# Side-chain replacements in a minibinder against SUI1

The target is translation initiation factor SUI1 from Piroplasmida.

Target sequence: MPLEFDITGVTDPFSHSGGSEKGRNNCSSNFVHIRNQQRNGRKSVTTVQGLQDTLDLKKVVRALKKEFSCNGTVISHPEYGPIIQLQGDKRHDVVNFLERENLCSSDQIRLHGA

Starting binder sequence: QNYDAADVADNFSMAILEGYQEEENPEEGRRRREKIFLEILDYMSLDQLIELYKNMKDIYRFDKRMGIPPEVAKEMERLIEILKRKIIERLNQ

Structure prediction before any mutation:
Amino acid sequence: MPLEFDITGVTDPFSHSGGSEKGRNNCSSNFVHIRNQQRNGRKSVTTVQGLQDTLDLKKVVRALKKEFSCNGTVISHPEYGPIIQLQGDKRHDVVNFLERENLCSSDQIRLHGA
Amino acid sequence: QNYDAADVADNFSMAILEGYQEEENPEEGRRRREKIFLEILDYMSLDQLIELYKNMKDIYRFDKRMGIPPEVAKEMERLIEILKRKIIERLNQ
């Protein structure tokens, strides 16, 4: 069970809501989830999940890397689709960028753990 | 930075991910990263190499879960194998 913890058994770290209604799958892309995830014992990445498919995510990542002076890439997750990864904890910087550039509405942003 | 195993592992895995998406000559990029990796390993103690191996395996598992392309996975596996061989070589000295 790869990362669910649930009370056993449940969800993975990319699930949308703190656990209630993910069943509908209705556009799991209704929200943009911004998380800081530990990649090994001391290093983390910021993940950005749920941006619209119409966006050119390679261009978005390029802009983020330039603005935050960090490494980053887009990975196609088998279940959740494209996810932006940025080196380090850039959660608040990403929120500011997404709002400033109007890449999603502020109501869609779910900032986890901050 | 060059001696911190967690930094080395994190930086190489991100460099592979970025290189796969950005480099015009992927083969040259892989060779350059491997050469630099080998050079860094020569400056690390056995304890540091063992810690690097642990960190690279952890990152590899994370990145695989994220769905990295097969070519990225192969390069990560290659560097982990190089590191494993270096550790064995040091243990046999």

All structures and binding effects described here come from computation, not from measurement.

## Round 1: E18→Y

Problem: Does E18→Y, in the binder's first helix, enhance predicted affinity over the starting design?

Solution: No, predicted affinity is diminished, and E18 stays. The glutamate forms a salt bridge with target K65, rests against N71 and hydrogen-bonds to the backbone of G72. Tyrosine only leans on K65, which suggests that its bulky ring fits poorly beside the target's N71 and G72.

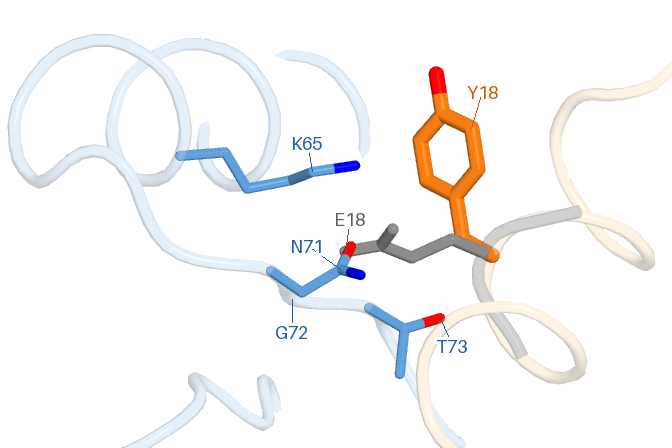
E18→Y, with the old side chain in gray, the new one in orange, and target K65, N71, G72 and T73 in blue. Each close-up shows one of several predicted models, with close polar atoms joined by dashes; the description keeps to bonds found in a majority of the models.

## Round 2: Q21→Y

Problem: What's the verdict on Q21→Y, a turn further along the same helix?

Solution: Neutral. Predicted binding is about the same, so the starting design stands. Glutamine hydrogen-bonds to the backbone of target V74, whereas tyrosine reaches the backbone of S76 and lies against I75. Binder M66 also exchanges target I83 for P13. One hold on this target strand seems to substitute for another.

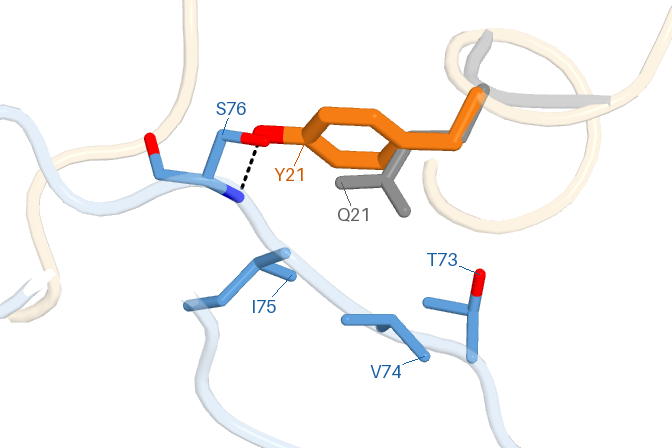
Q21→Y beside target T73, V74, I75 and S76, with the old binder laid onto the new pose.

## Round 3: A5→W

Problem: Is A5→W, early in the binder's first helix, an upgrade for binding?

Solution: No, it's a predicted downgrade, and alanine stays. Neither side chain touches the target steadily. Further along the helix, binder E18 loses its hydrogen bond to the backbone of target G72, so the effect may be indirect. The local contacts don't explain it.

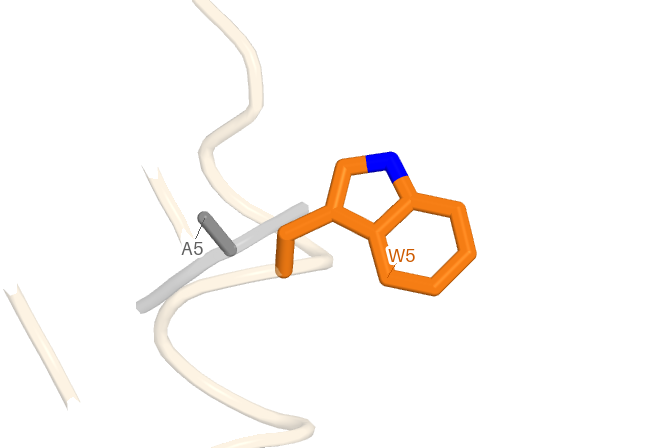
A5→W, with no target residue close enough to be drawn.

## Round 4: Q21→N

Problem: How is binding affected by Q21→N, which shortens this first-helix side chain by one carbon?

Solution: It's predicted to be enhanced, making this the best design so far. Asparagine keeps glutamine's hydrogen bond to the backbone of target V74 and adds another to T73. An amide can both donate and accept hydrogen bonds, and the shorter side chain appears to place it better against this strand.

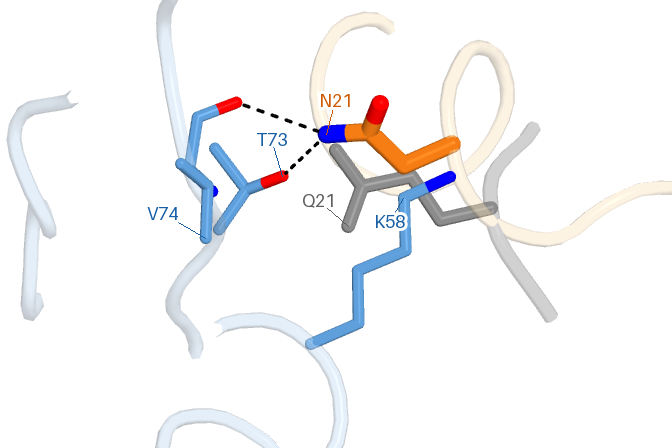
Q21→N with target K58, T73 and V74.

## Round 5: Y53→V

Problem: How does Y53→V, in the binder's third helix, stack up against the best design so far?

Solution: Roughly level in predicted binding, and the replacement is not kept. Neither tyrosine nor the much smaller valine makes a lasting contact with the target, which may be why removing the ring matters so little.

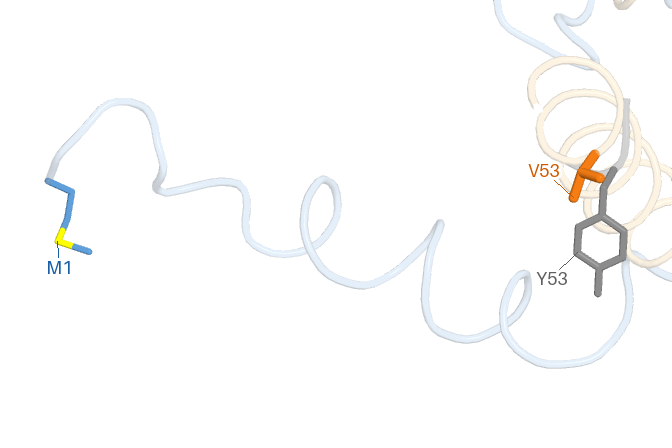
Y53→V with target M1.

## Round 6: D63→T

Problem: What happens to binding with D63→T, further along the binder's third helix?

Solution: It's predicted to fall sharply, so D63 stays. Aspartate forms a salt bridge with target R39, while uncharged threonine finds no steady partner. Nearby, the backbone of binder R65 loses its hydrogen bond to target H77, and binder M66 comes away from target I75 and I83. Although the backbone of binder D10 gains a hydrogen bond to R39, losing the charge seems to loosen this end of the third helix.

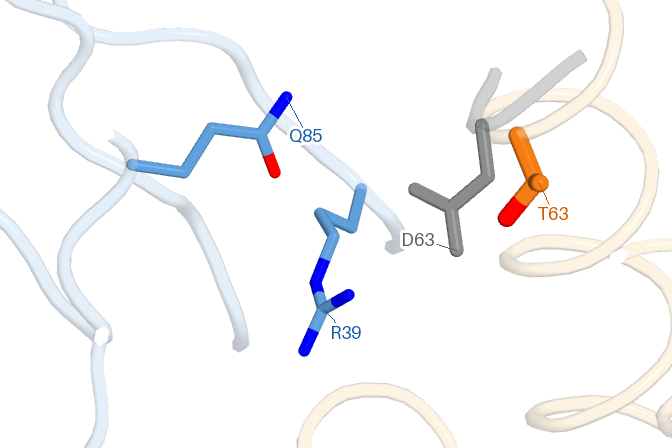
D63→T beside target R39 and Q85.

## Round 7: S13→G

Problem: Does S13→G, midway along the binder's first helix, enhance predicted affinity over the best design so far?

Solution: Yes, predicted affinity is enhanced, and G13 is carried forward with N21. Serine hydrogen-bonds to target R39, which glycine only grazes, but the backbone of binder A6 gains a hydrogen bond to target N40. Glycine usually costs a helix some stability. Here, removing the side chain may let the helix settle more favourably against the target.

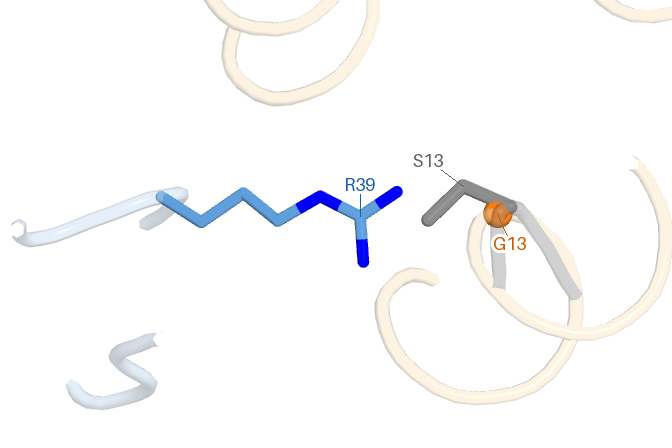
S13→G next to target R39.

## Round 8: F62→E

Problem: What's the verdict on F62→E, in the binder's third helix?

Solution: Unfavourable, with far weaker predicted binding, so F62 stays. Phenylalanine lies against target Q37, R39 and V45, all in strands. The glutamate variant cannot be placed on the target with confidence, leaving its contacts unknown. Plausibly, a charged, flexible side chain cannot cover this surface as a flat ring does, even with an arginine nearby.

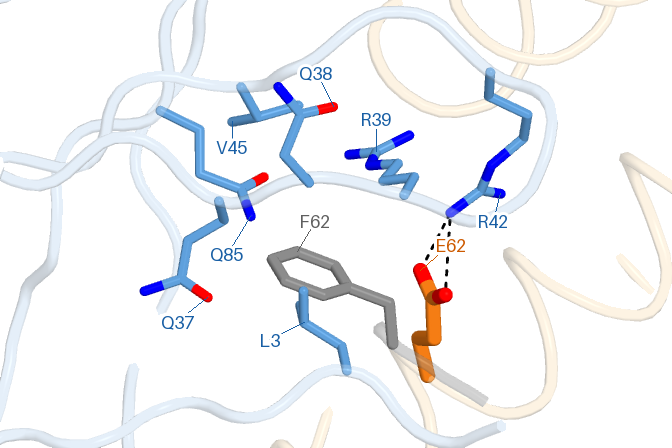
F62→E with target residues including Q37, R39, V45 and Q85.

## Round 9: I59→A

Problem: Is I59→A, a turn earlier in the third helix, an upgrade over the best design so far?

Solution: Yes, it's a predicted upgrade for binding, and A59 joins G13 and N21. Alanine touches target R39 and N40 just as isoleucine does. The backbone of binder D10 gains a hydrogen bond to R39, while binder D4 loses its salt bridge to target R42 and binder D7 its packing against target K43. Isoleucine may simply be bulkier than this spot comfortably allows.

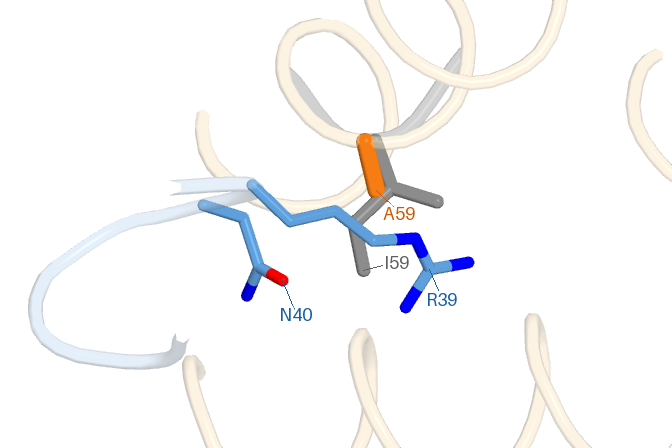
I59→A beside target R39 and N40.

## Round 10: L17→F

Problem: How is binding affected by L17→F, in the binder's first helix?

Solution: It's predicted to be severely impaired, and leucine stays. Leucine touches target I75, while phenylalanine reaches T73 too, and binder D7 regains its packing against target K43. However, neighbouring binder E18 loses both its packing and its hydrogen bond with target G72. The larger ring may prop the helix away from the strand, so extra contact need not mean a better fit.

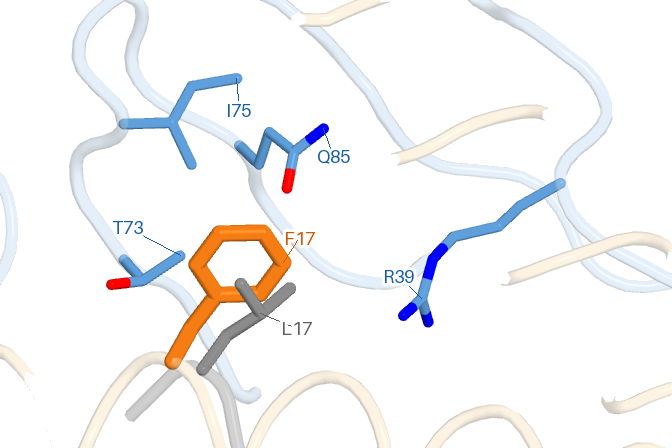
L17→F among target R39, T73, I75 and Q85.

## Round 11: E18→S

Problem: How does E18→S, in the first helix, stack up against the best design so far?

Solution: Roughly level in predicted binding, so E18 is retained. Serine gives up glutamate's salt bridge with target K65 and its contacts with G72, and hydrogen-bonds to N71 instead. Binder L17 gains packing and a backbone hydrogen bond with target T73, while binder D10 loses its backbone bond to target R39. The gains and losses apparently cancel.

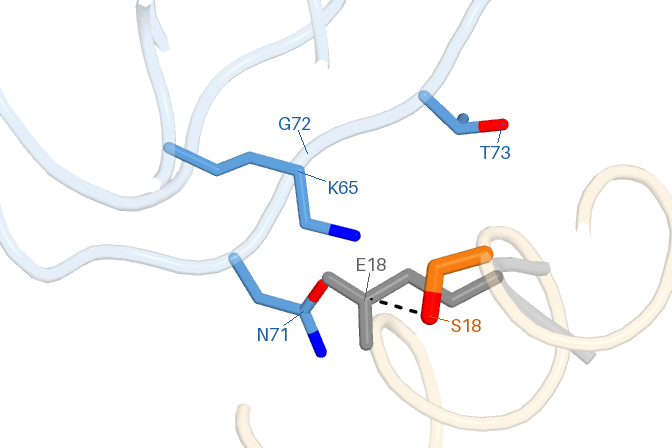
E18→S with target K65, N71, G72 and T73.

## Round 12: N21→K

Problem: What happens to binding with N21→K, in the binder's first helix?

Solution: It's expected to go down, and N21 stays. Asparagine hydrogen-bonds to target T73 and the V74 backbone, but lysine merely brushes those residues. Binder M14 shifts from target Q87 to R39, and binder D7 and A59 gain contacts, without making up the difference. A long, charged side chain seems a poor substitute for the compact amide.

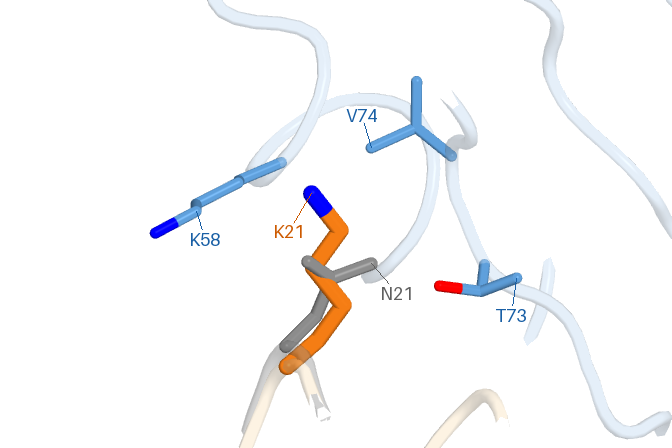
N21→K with target K58, T73 and V74.

## Round 13: A59→V

Problem: Does A59→V, in the third helix, enhance predicted affinity over the best design so far?

Solution: No, predicted affinity is comparable, and alanine stays. Both side chains sit against target R39 and N40. Binder D7, L17 and I68 add packing with target K43, T73 and I75 respectively, to no clear benefit. Together with round 9, this suggests room for valine, with isoleucine somewhat too large.

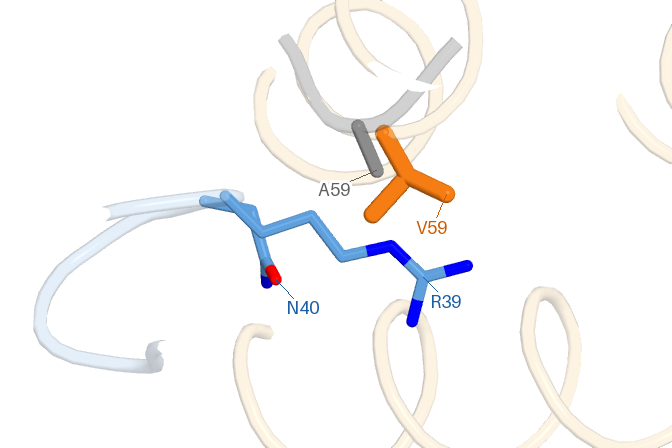
A59→V beside target R39 and N40.

## Round 14: F62→Y

Problem: What's the verdict on F62→Y, which adds a hydroxyl to this third-helix ring?

Solution: Neutral. Modelled binding is essentially unchanged, and F62 remains. Tyrosine covers target Q37, R39 and V45 as phenylalanine does, and also hydrogen-bonds to Q37. Elsewhere, binder D7 and A59 gain contacts, while binder M14 leaves target Q87. Set beside round 8, the result points to the ring as the feature that matters.

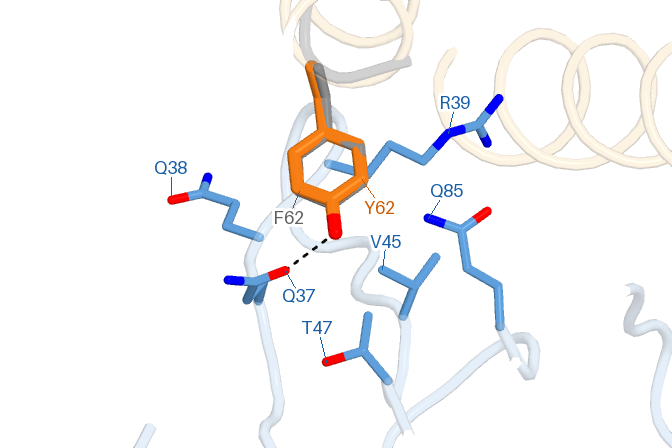
F62→Y with target residues including Q37, R39, V45 and T47.

## Round 15: E22→D

Problem: Is E22→D, late in the binder's first helix, an upgrade over the best design so far?

Solution: No, it's a sideways move for predicted binding, and is not kept. Glutamate forms a salt bridge with target K65, which the shorter aspartate hardly reaches. That bridge seems to contribute little, perhaps because binder E18 also pairs with the same lysine.

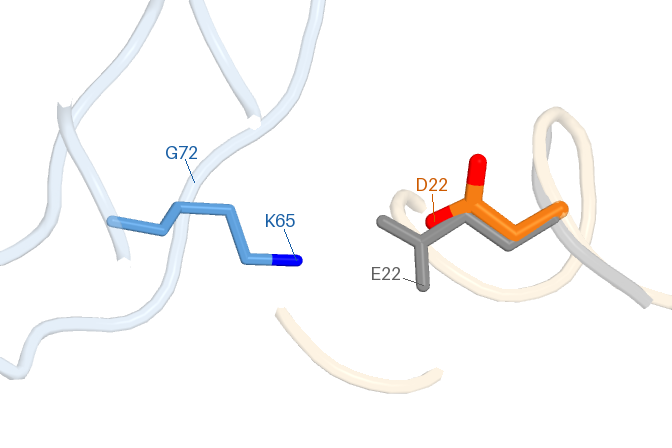
E22→D with target K65 and G72.

## Round 16: E18→Q

Problem: How is binding affected by E18→Q, which turns this first-helix acid into an amide?

Solution: It's predicted to be preserved, and E18 stays. Glutamine keeps the packing against target N71 and G72 and the bond to the G72 backbone, while the K65 salt bridge becomes a hydrogen bond. Binder D7 gains packing with target K43, and binder M14 loses it with target Q87. As with serine, the charge at position 18 looks dispensable.

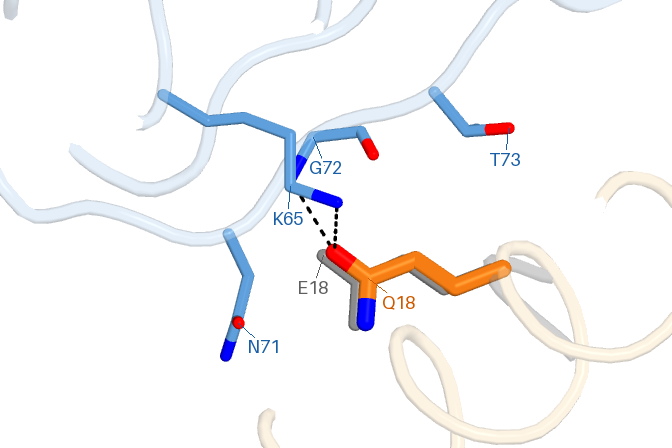
E18→Q with target K65, N71, G72 and T73.

## Round 17: D63→E

Problem: How does D63→E, in the third helix, stack up against the best design so far?

Solution: Roughly level in predicted binding, so D63 is retained. Glutamate preserves the salt bridge with target R39, lies along that arginine and hydrogen-bonds to Q85. Binder M66 loses touch with target I75, and binder D7 gains packing with target K43. Given threonine's result in round 6, negative charge appears to matter more here than length.

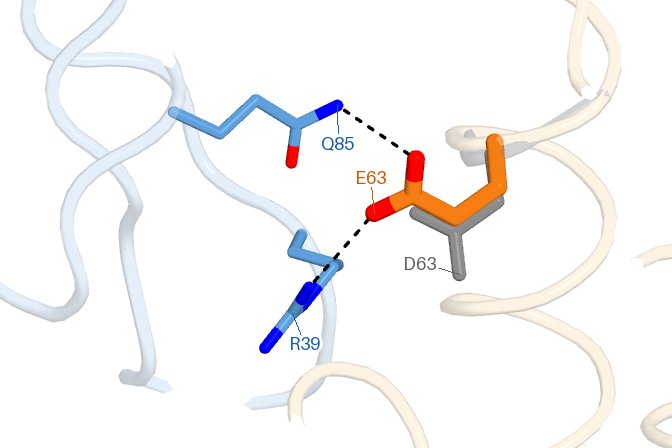
D63→E beside target R39 and Q85.

## The final design

The best design overall carries S13→G, Q21→N and I59→A. Its predicted binding is far better than that of the starting design, and its interface is modelled with confidence.

Final binder sequence: QNYDAADVADNFGMAILEGYNEEENPEEGRRRREKIFLEILDYMSLDQLIELYKNMKDAYRFDKRMGIPPEVAKEMERLIEILKRKIIERLNQ

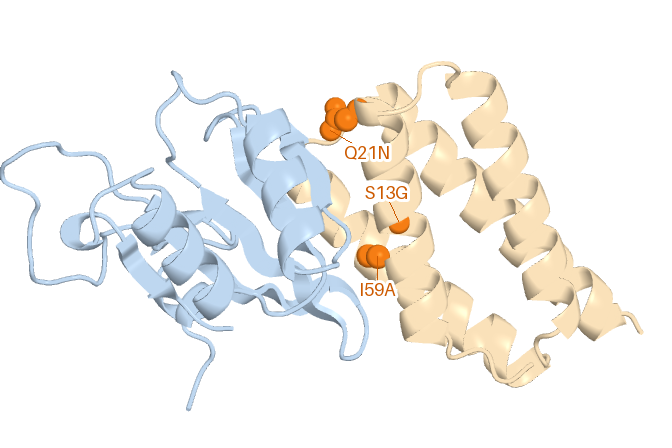
The whole final complex, with the target in pale blue, the binder in pale orange and the side chains that differ from the start as orange spheres.

## What this target wants from a binder

The predictions favour a binder whose first and third helices surround target R39. Binder D10 and D63 form salt bridges with it, and F62 covers it along with target Q37 and V45. Either acid serves at position 63, and either phenylalanine or tyrosine at 62. Close by, smaller residues are preferred: glycine over serine at 13, and alanine or valine over isoleucine at 59.

Along the target strand from G72 to I75, the predictions favour asparagine at binder position 21 for its hydrogen bonds, and leucine over phenylalanine at 17. Position 18 accepts glutamate, glutamine or serine, and neither salt bridge to target K65 seems essential on its own. Binder M14 and M66 supply nonpolar contact, though they, like D10, are never varied.

The largest predicted losses come from threonine at binder position 63, glutamate at 62 and phenylalanine at 17. The predictions also argue against tyrosine at 18, lysine at 21 and tryptophan at 5.